The surface this nanobody covers on bacterial holo-[acyl-carrier-protein] synthase is mostly helical, with exposed nonpolar side chains lying among charged and polar ones. Nothing here has been measured: the structures and all effects on binding are computed predictions.

Target sequence: MYIVGHSLKIVETRRIAKLMERLGARFETQRFTPTELNVIESNVKRIQYLTGRFATKEAILTVLGQGWSQGISWLDIEVQRMPTGEPSVVLYGNCQKIATKLGIRKWLISISHVSSCAAACAIALGTGSEPVTPKTSVS

Starting nanobody: EVQLVESGGGLVQPGGSLTLSCAASGFTDDILLMAWYRQAPGKKRELVAFITDDGIKRYMDSVKGRFTISRDNAKNSVYLQMNSLRAEDTAVYYCAALSESSPEFSWGQGTLVTVSS

Modelled complex:
């Protein structure tokens, strides 16, 4: 296996909190899948949790070389928790099609939280011959 | 009082079709998202499909192309058309909804779908 691309995103928890306060429940349903929203947490921990998912989706989009305005929905990316507790991701729709076209077979996801921000790292892995120039970014 | 009532479950042969319905009542504001989950014996509950109030639809990979989700916003109802059913589709199917005012999902009681010869 080889690295197709990787990205690190850092998102302030306060930014997500302000968006949720201003835009209400529709901010959540437009950016997070039902599985991501179906959690029982205090408001503080829920915002931290969703901030991590938000950062993860931005990191994945960067690896794919795409923007949200290019026919990819936030709902095309679902961050999940493995039974072992580690994060994983499922892609849908055009997001999955692009990942397949880039030769991506596996995603490695790491998410870390502090009170003020979440950091997410996404690494895309492929097999076989090198397809296209990998994308790399930090923000 | 919020209620979700599923119907349309039953016994069907492999390759057959079934339509599940879920009617939501008692919601005082917009239902932003409706979903179908399923749980097979001994397994965790898994998302099958969902639809937002503005019409975005998503499906798990194993049902894509076989299942179709739709909703009628005027009736606060969601439907799951299940075609080309397989034994692995056997599960209790649950309707779920998220309203504008509630941070928690509302759940139906489930309807059993059995795919067997």

Numbering runs sequentially along each chain, with no antibody scheme. At the start, the binder's Leu33, Ala35, Tyr37, Leu47, Phe50 and Phe105 gather around target Pro34. Binder Asp30 and Asp53 form salt bridges with target Arg26, and binder Arg58 forms one with target Asp76. All mutations are in the binder, and each variant is built on and compared with the baseline, the best design so far.

Can I order Phe50 to Leu with Asp53 to Asn without worrying about losing binding?

Result: No, predicted binding drops, and the baseline stays. In CDR2, Phe50 rests against target Thr33, Pro34 and Leu75, while Asp53 pairs with target Arg26. The variant cannot be placed reliably on the target. The smaller hydrophobic side chain, the missing charge or both could be responsible.

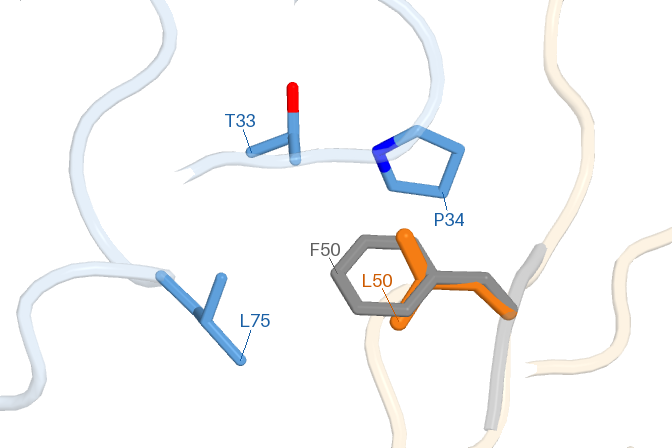
Phe50 to Leu, overlaid on the baseline pose near target Thr33, Pro34 and Leu75, with the old side chain gray, the new one orange and target residues blue. Throughout, dashed lines are the polar contacts of just the one model drawn; the description keeps to bonds found in a majority of the models.

Would the variant with Asp54 to Glu and Glu104 to Tyr bind better or worse than the baseline?

Result: Better, by prediction, and it becomes the baseline. Neither old residue has a steady partner. Glu54 in CDR2 now lies against target Gln30 and hydrogen-bonds to it, plausibly thanks to its extra methylene, while Tyr104 in CDR3 meets target Ile40. Binder Leu33 and Pro103 also gain contacts, with target Thr29 and Arg46 respectively. Either mutation could supply the benefit.

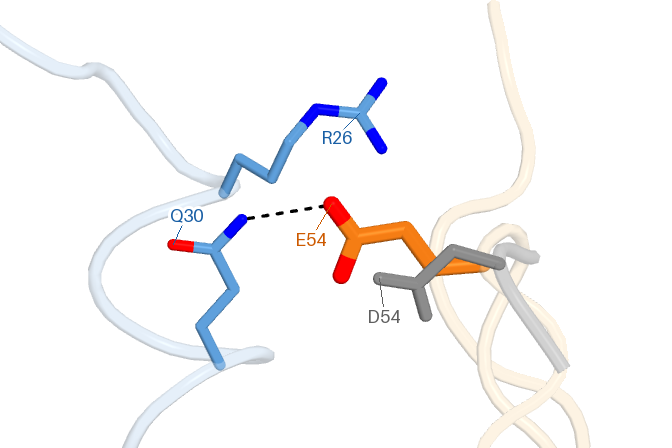
Asp54 to Glu, with target Arg26 and Gln30.

Is Ser99 to Pro with Ser102 to Asn favourable or unfavourable for binding?

Result: Neither; it looks neutral in the model, and the pair is not kept. These CDR3 positions make no lasting contact with the target before or after, which may explain their tolerance.

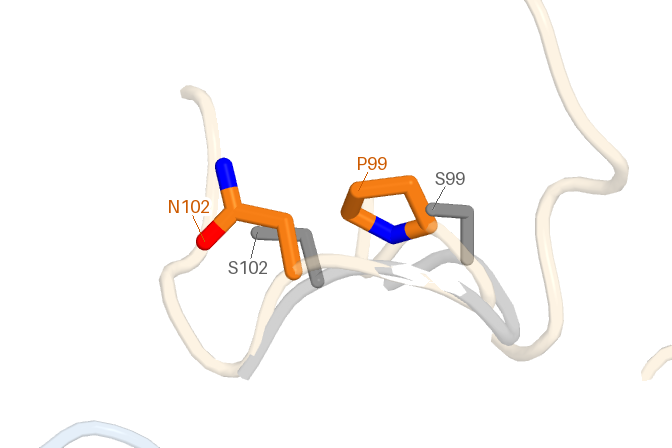
Ser99 to Pro and Ser102 to Asn, with no target residue near enough to draw.

Real talk, is Glu54 to Ala with Arg58 to Ile bad news for binding?

Result: Yes, predicted binding suffers badly. Alanine cannot make Glu54's hydrogen bond to target Gln30, and isoleucine has no charge to replace Arg58 opposite target Asp76. No dependable complex emerges, so the loss of these polar CDR2 links is an inferred explanation.

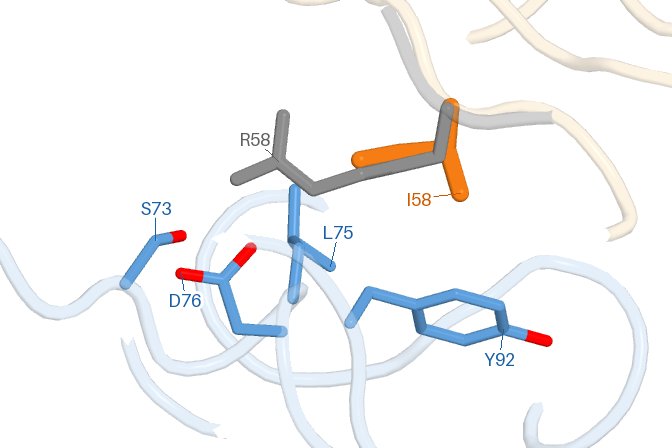
Arg58 to Ile, overlaid on the baseline pose near target Leu75, Asp76 and Tyr92.

Will Leu32 to Thr with Ala35 to Leu let the binder engage the target more strongly?

Result: No, far less strongly in the prediction. In CDR1, Leu32 lies across target Ala25, Arg26 and Thr29, and Ala35 sits against target Pro34. The new contacts are uncertain, but threonine may cover too little of the first patch, and leucine may crowd the second.

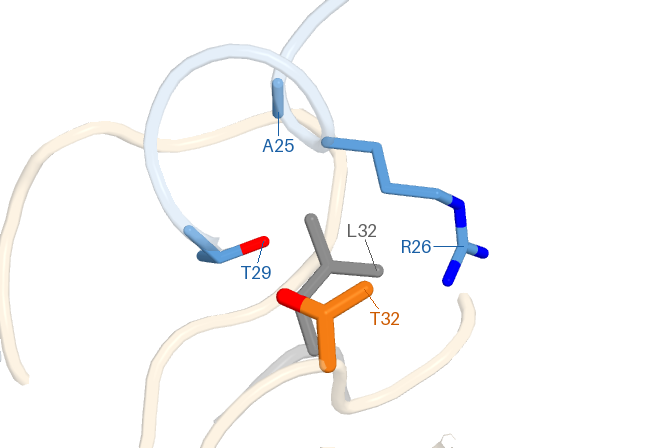
Leu32 to Thr, overlaid on the baseline pose near target Ala25, Arg26 and Thr29.

If Leu32 to Glu and Arg58 to Ile were made, would binding suffer?

Result: Yes, it is expected to suffer greatly. Glutamate might seem a good partner for target Arg26, yet the model finds no convincing arrangement. Putting a charge where Leu32 provides nonpolar packing may be costly, as may giving up Arg58's salt bridge to target Asp76.

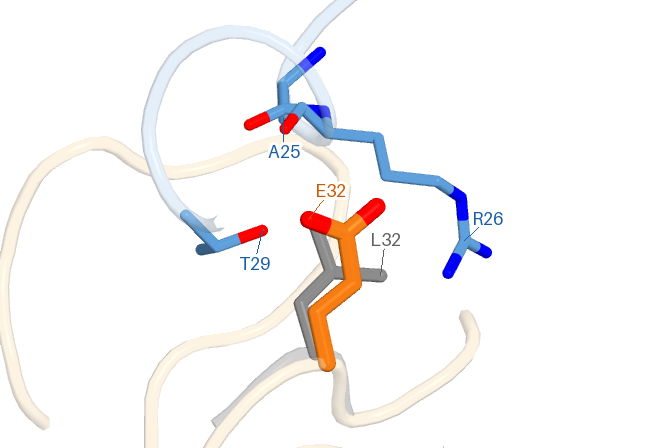
Leu32 to Glu, overlaid on the baseline pose near target Ala25, Arg26 and Thr29.

Can I order Leu32 to Gln with Thr52 to Ile and expect to keep binding?

Result: No, computed binding drops steeply, and the binder's placement becomes uncertain. Glutamine brings a polar amide to Leu32's spot against target Ala25, Arg26 and Thr29. Thr52 only grazes target Thr29 and Leu75, and isoleucine may not fit there. Leucine seems preferred at binder position 32, though each replacement comes with another mutation.

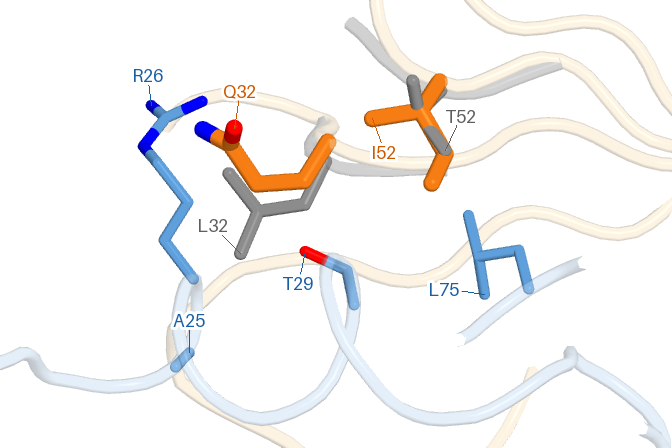
Leu32 to Gln and Thr52 to Ile, overlaid on the baseline pose near target Ala25, Arg26, Thr29 and Leu75.

Would the variant with Pro103 to Tyr and Phe105 to Gln bind better or worse than the baseline?

Result: Worse, the model predicts. Pro103 touches target Arg46, and Phe105 spreads over target Pro34, Leu37 and Asn38. The variant has no trustworthy structure to inspect, but removing proline could loosen CDR3, and glutamine lacks the broad nonpolar face of an aromatic ring.

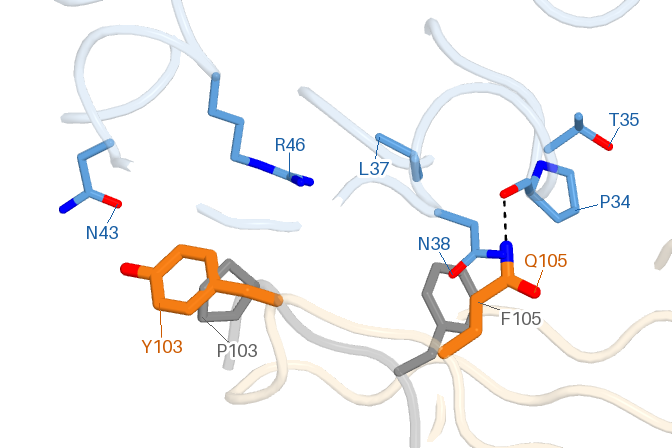
Pro103 to Tyr and Phe105 to Gln, with target Pro34, Leu37, Asn38 and Arg46.

Is Asp53 to Thr with Arg58 to Gln favourable or unfavourable for binding?

Result: Strongly unfavourable, as modelled. Asp53 and Arg58 form salt bridges with target Arg26 and Asp76 respectively. Their replacements are polar but neutral, and the complex is no longer well defined, suggesting that charge matters at one or both sites.

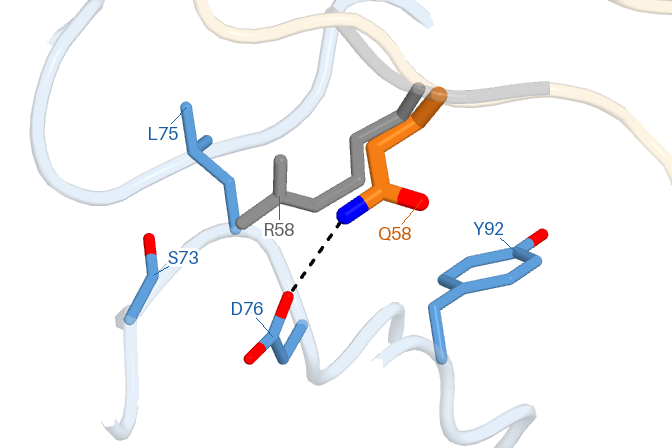
Arg58 to Gln, with target Ser73, Leu75, Asp76 and Tyr92.

Frankly, is Leu98 to Ile with Ser102 to Asn bad news for binding?

Result: No, good news: predicted binding rises sharply, and both mutations join the baseline. Leu98 in CDR3 only skims target Thr29 and Leu37, whereas Ile98 packs against both, perhaps because branching nearer the backbone puts its bulk in a better place. Asn102, where serine had no steady partner, just brushes target Ala25.

Contacts also shift elsewhere. Binder Arg58, Pro103 and Tyr104 pick up target Tyr92, Ala25 and Arg46 respectively. Binder Ala35 leaves target Pro34, Phe50 leaves target Thr33, and Tyr37 loses its hydrogen bond to the backbone of target Thr35. The contacts suggest a role for Ile98, but this pair does not isolate it.

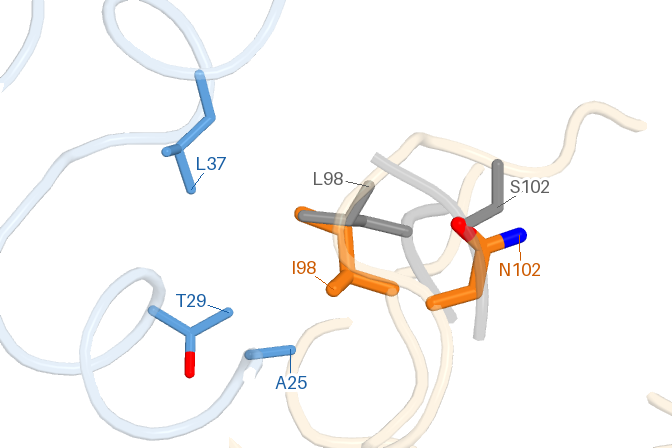
Leu98 to Ile and Ser102 to Asn, with target Ala25, Thr29 and Leu37.

Will Glu54 to Asp with Ile98 to Leu let the binder engage the target more strongly?

Result: No, much less strongly, according to the model. Asp54 loses the hydrogen bond to target Gln30, and Leu98 again hardly reaches target Thr29 and Leu37. The newly gained packing on target Tyr92, Ala25 and Arg46 goes too. Binder Tyr37 and Tyr104 gain hydrogen bonds to the backbone of target Thr35 and Glu41, but neither these nor the retained Asn102 appear to compensate.

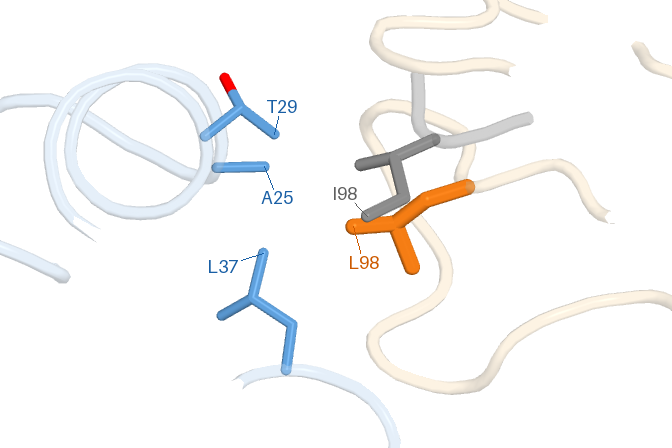
Ile98 to Leu, with target Ala25, Thr29 and Leu37.

If Glu54 to Asp and Tyr104 to Glu were made, would binding suffer?

Result: Yes, predicted binding would suffer severely. In this baseline, Tyr104 hydrogen-bonds to target Asn43 and leans on target Arg46, a combination suited to a ring bearing a hydroxyl. Glu104 holds neither, despite its opposite charge to the arginine. Glu54's bond to target Gln30 and Pro103's contact with target Ala25 also disappear.

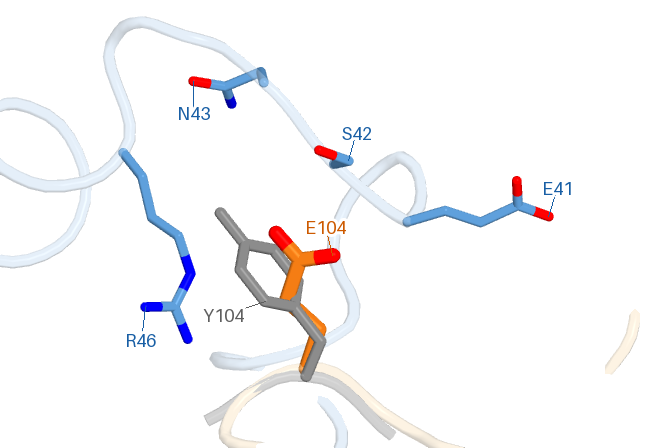
Tyr104 to Glu, with target Glu41, Ser42, Asn43 and Arg46.

Can I order Leu33 to Lys with Ile56 to Ser without worrying about losing binding?

Result: No, a large drop is predicted, with no clear bound arrangement. Leu33 covers target Thr29 and Pro34, and Ile56 meets target Leu75. Lysine would bring charge into a largely nonpolar contact, while serine is probably too small and polar to cover the target leucine.

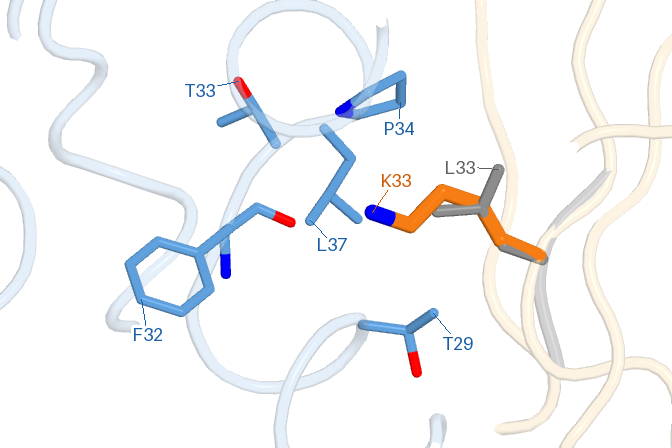
Leu33 to Lys, overlaid on the baseline pose near target Thr29, Pro34 and Leu37.

Would the variant with Glu54 to Ser and Arg58 to Lys bind better or worse than the baseline?

Result: Far worse, as computed. Ser54 gives up the hydrogen bond to target Gln30. Lys58 keeps the salt bridge to target Asp76, but lies against target Leu75 instead of Tyr92. Preserving that charge pair is apparently not enough in this combination.

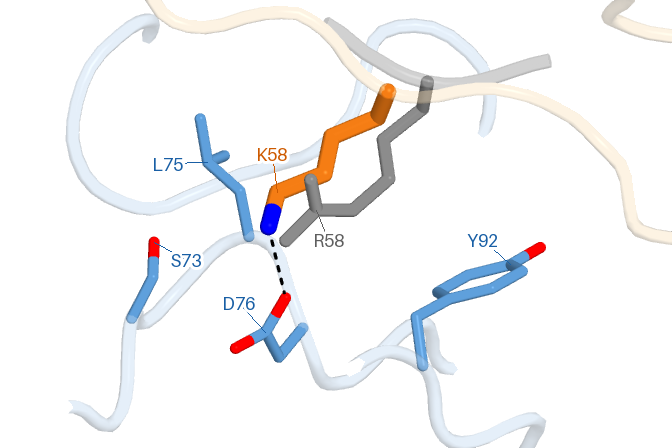
Arg58 to Lys, with target Ser73, Leu75, Asp76 and Tyr92.

Is Glu54 to Asp with Ser99 to Thr favourable or unfavourable for binding?

Result: Neither; predicted binding is about the same, and the baseline stands. Binder residue 99 only brushes target Ala25 either way, while Asp54 again loses the link to target Gln30. That hydrogen bond therefore looks dispensable. Unless Thr99 somehow compensates, the large losses in variants carrying Glu54 to Asp probably owe more to Ile98 to Leu and Tyr104 to Glu.

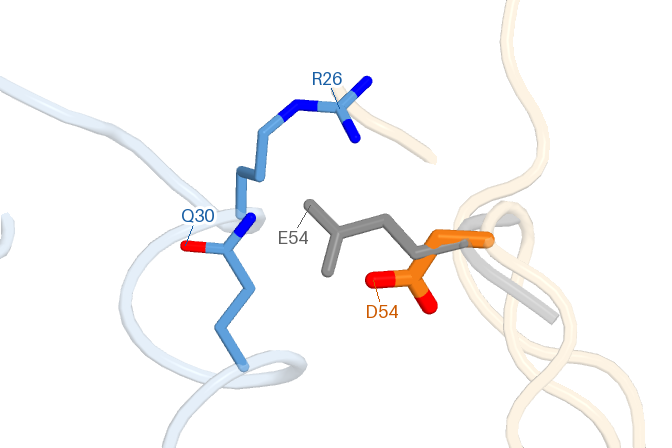
Glu54 to Asp, with target Arg26 and Gln30.

Honestly, is Leu33 to Gln with Glu100 to Trp bad news for binding?

Result: Yes, modelled binding suffers heavily. Leu33 sits against target Thr29 and Pro34, whereas Glu100 makes only glancing contact with target Ala25 and Arg26. Glutamine may weaken nonpolar packing and tryptophan may be too bulky, but without a reliable complex the contacts cannot settle the cause.

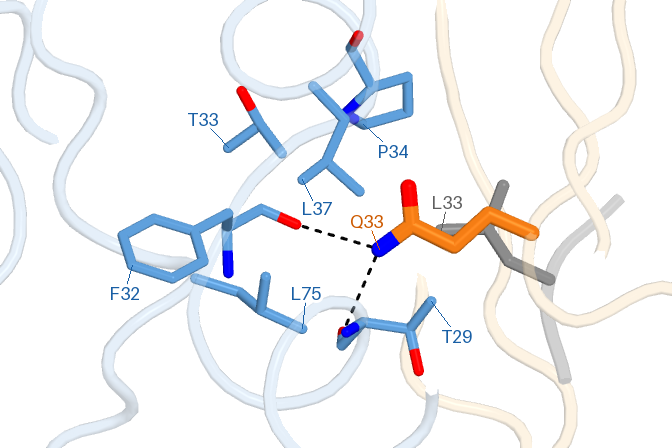
Leu33 to Gln, with target Thr29, Pro34, Leu37 and Leu75.

If Arg58 to Asp and Glu100 to Asp were made, would binding suffer?

Result: Yes, the predicted loss is large, and the binder finds no settled position. Arg58 pairs with target Asp76 and rests on target Tyr92, so aspartate there would probably turn attraction into repulsion. Shortening Glu100, at the fringe of target Ala25 and Arg26, looks milder, though its share is unknown.

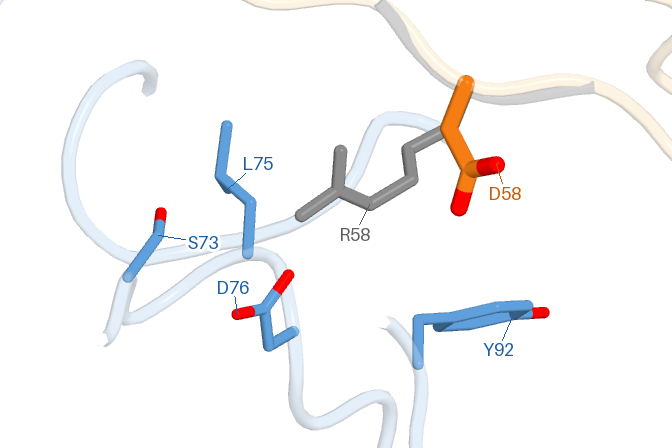
Arg58 to Asp, overlaid on the baseline pose near target Leu75, Asp76 and Tyr92.

Will Ile56 to Asn with Arg58 to Lys let the binder engage the target more strongly?

Result: No, far less strongly, by prediction. Asn56 still touches target Leu75, and Lys58 retains both the salt bridge to target Asp76 and the contact with target Tyr92, so the contacts explain little. An amide may be a poorer partner for leucine, or lysine may imperfectly replace arginine's flat guanidinium group.

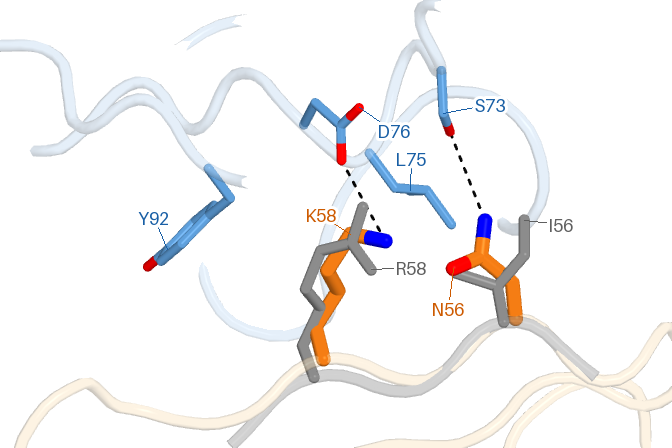
Arg58 to Lys and Ile56 to Asn, with target Ser73, Leu75, Asp76 and Tyr92.

The best design overall carries Asp54 to Glu, Leu98 to Ile, Ser102 to Asn and Glu104 to Tyr. It is predicted to bind far better than the start, with moderate confidence in its modelled interface.

Final nanobody: EVQLVESGGGLVQPGGSLTLSCAASGFTDDILLMAWYRQAPGKKRELVAFITDEGIKRYMDSVKGRFTISRDNAKNSVYLQMNSLRAEDTAVYYCAAISESNPYFSWGQGTLVTVSS

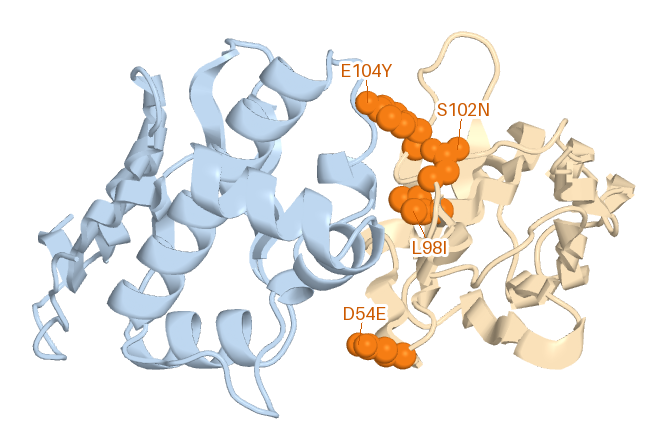
The whole final complex, with the target pale blue, the binder pale orange and side chains that differ from the start as orange spheres.

Against this target, the predictions favour a well-fitted hydrophobic centre. Binder Leu32, Leu33 and Ile98 surround target Thr29, with Ile98 also reaching target Leu37. Binder Leu33, Leu47, Phe50 and Phe105 enclose target Pro34, while Phe50 and Ile56 cover target Leu75. Shape appears to count too, since isoleucine fares better than leucine at binder position 98.

Around that centre, they favour acidic residues at binder positions 30 and 53 facing target Arg26, arginine at 58 facing target Asp76 and Tyr92, and tyrosine at 104 facing target Asn43 and Arg46. Binder positions 99 and 102 look more tolerant, and position 54 seems to accept either acid.

The changes to avoid are polar or charged replacements in the hydrophobic centre, neutralised or reversed salt bridges, and possibly extra bulk at binder positions 35 and 100. Even lysine at binder position 58 fares poorly in both variants that carry it. Because all mutations come in pairs, each single-position preference remains an inference.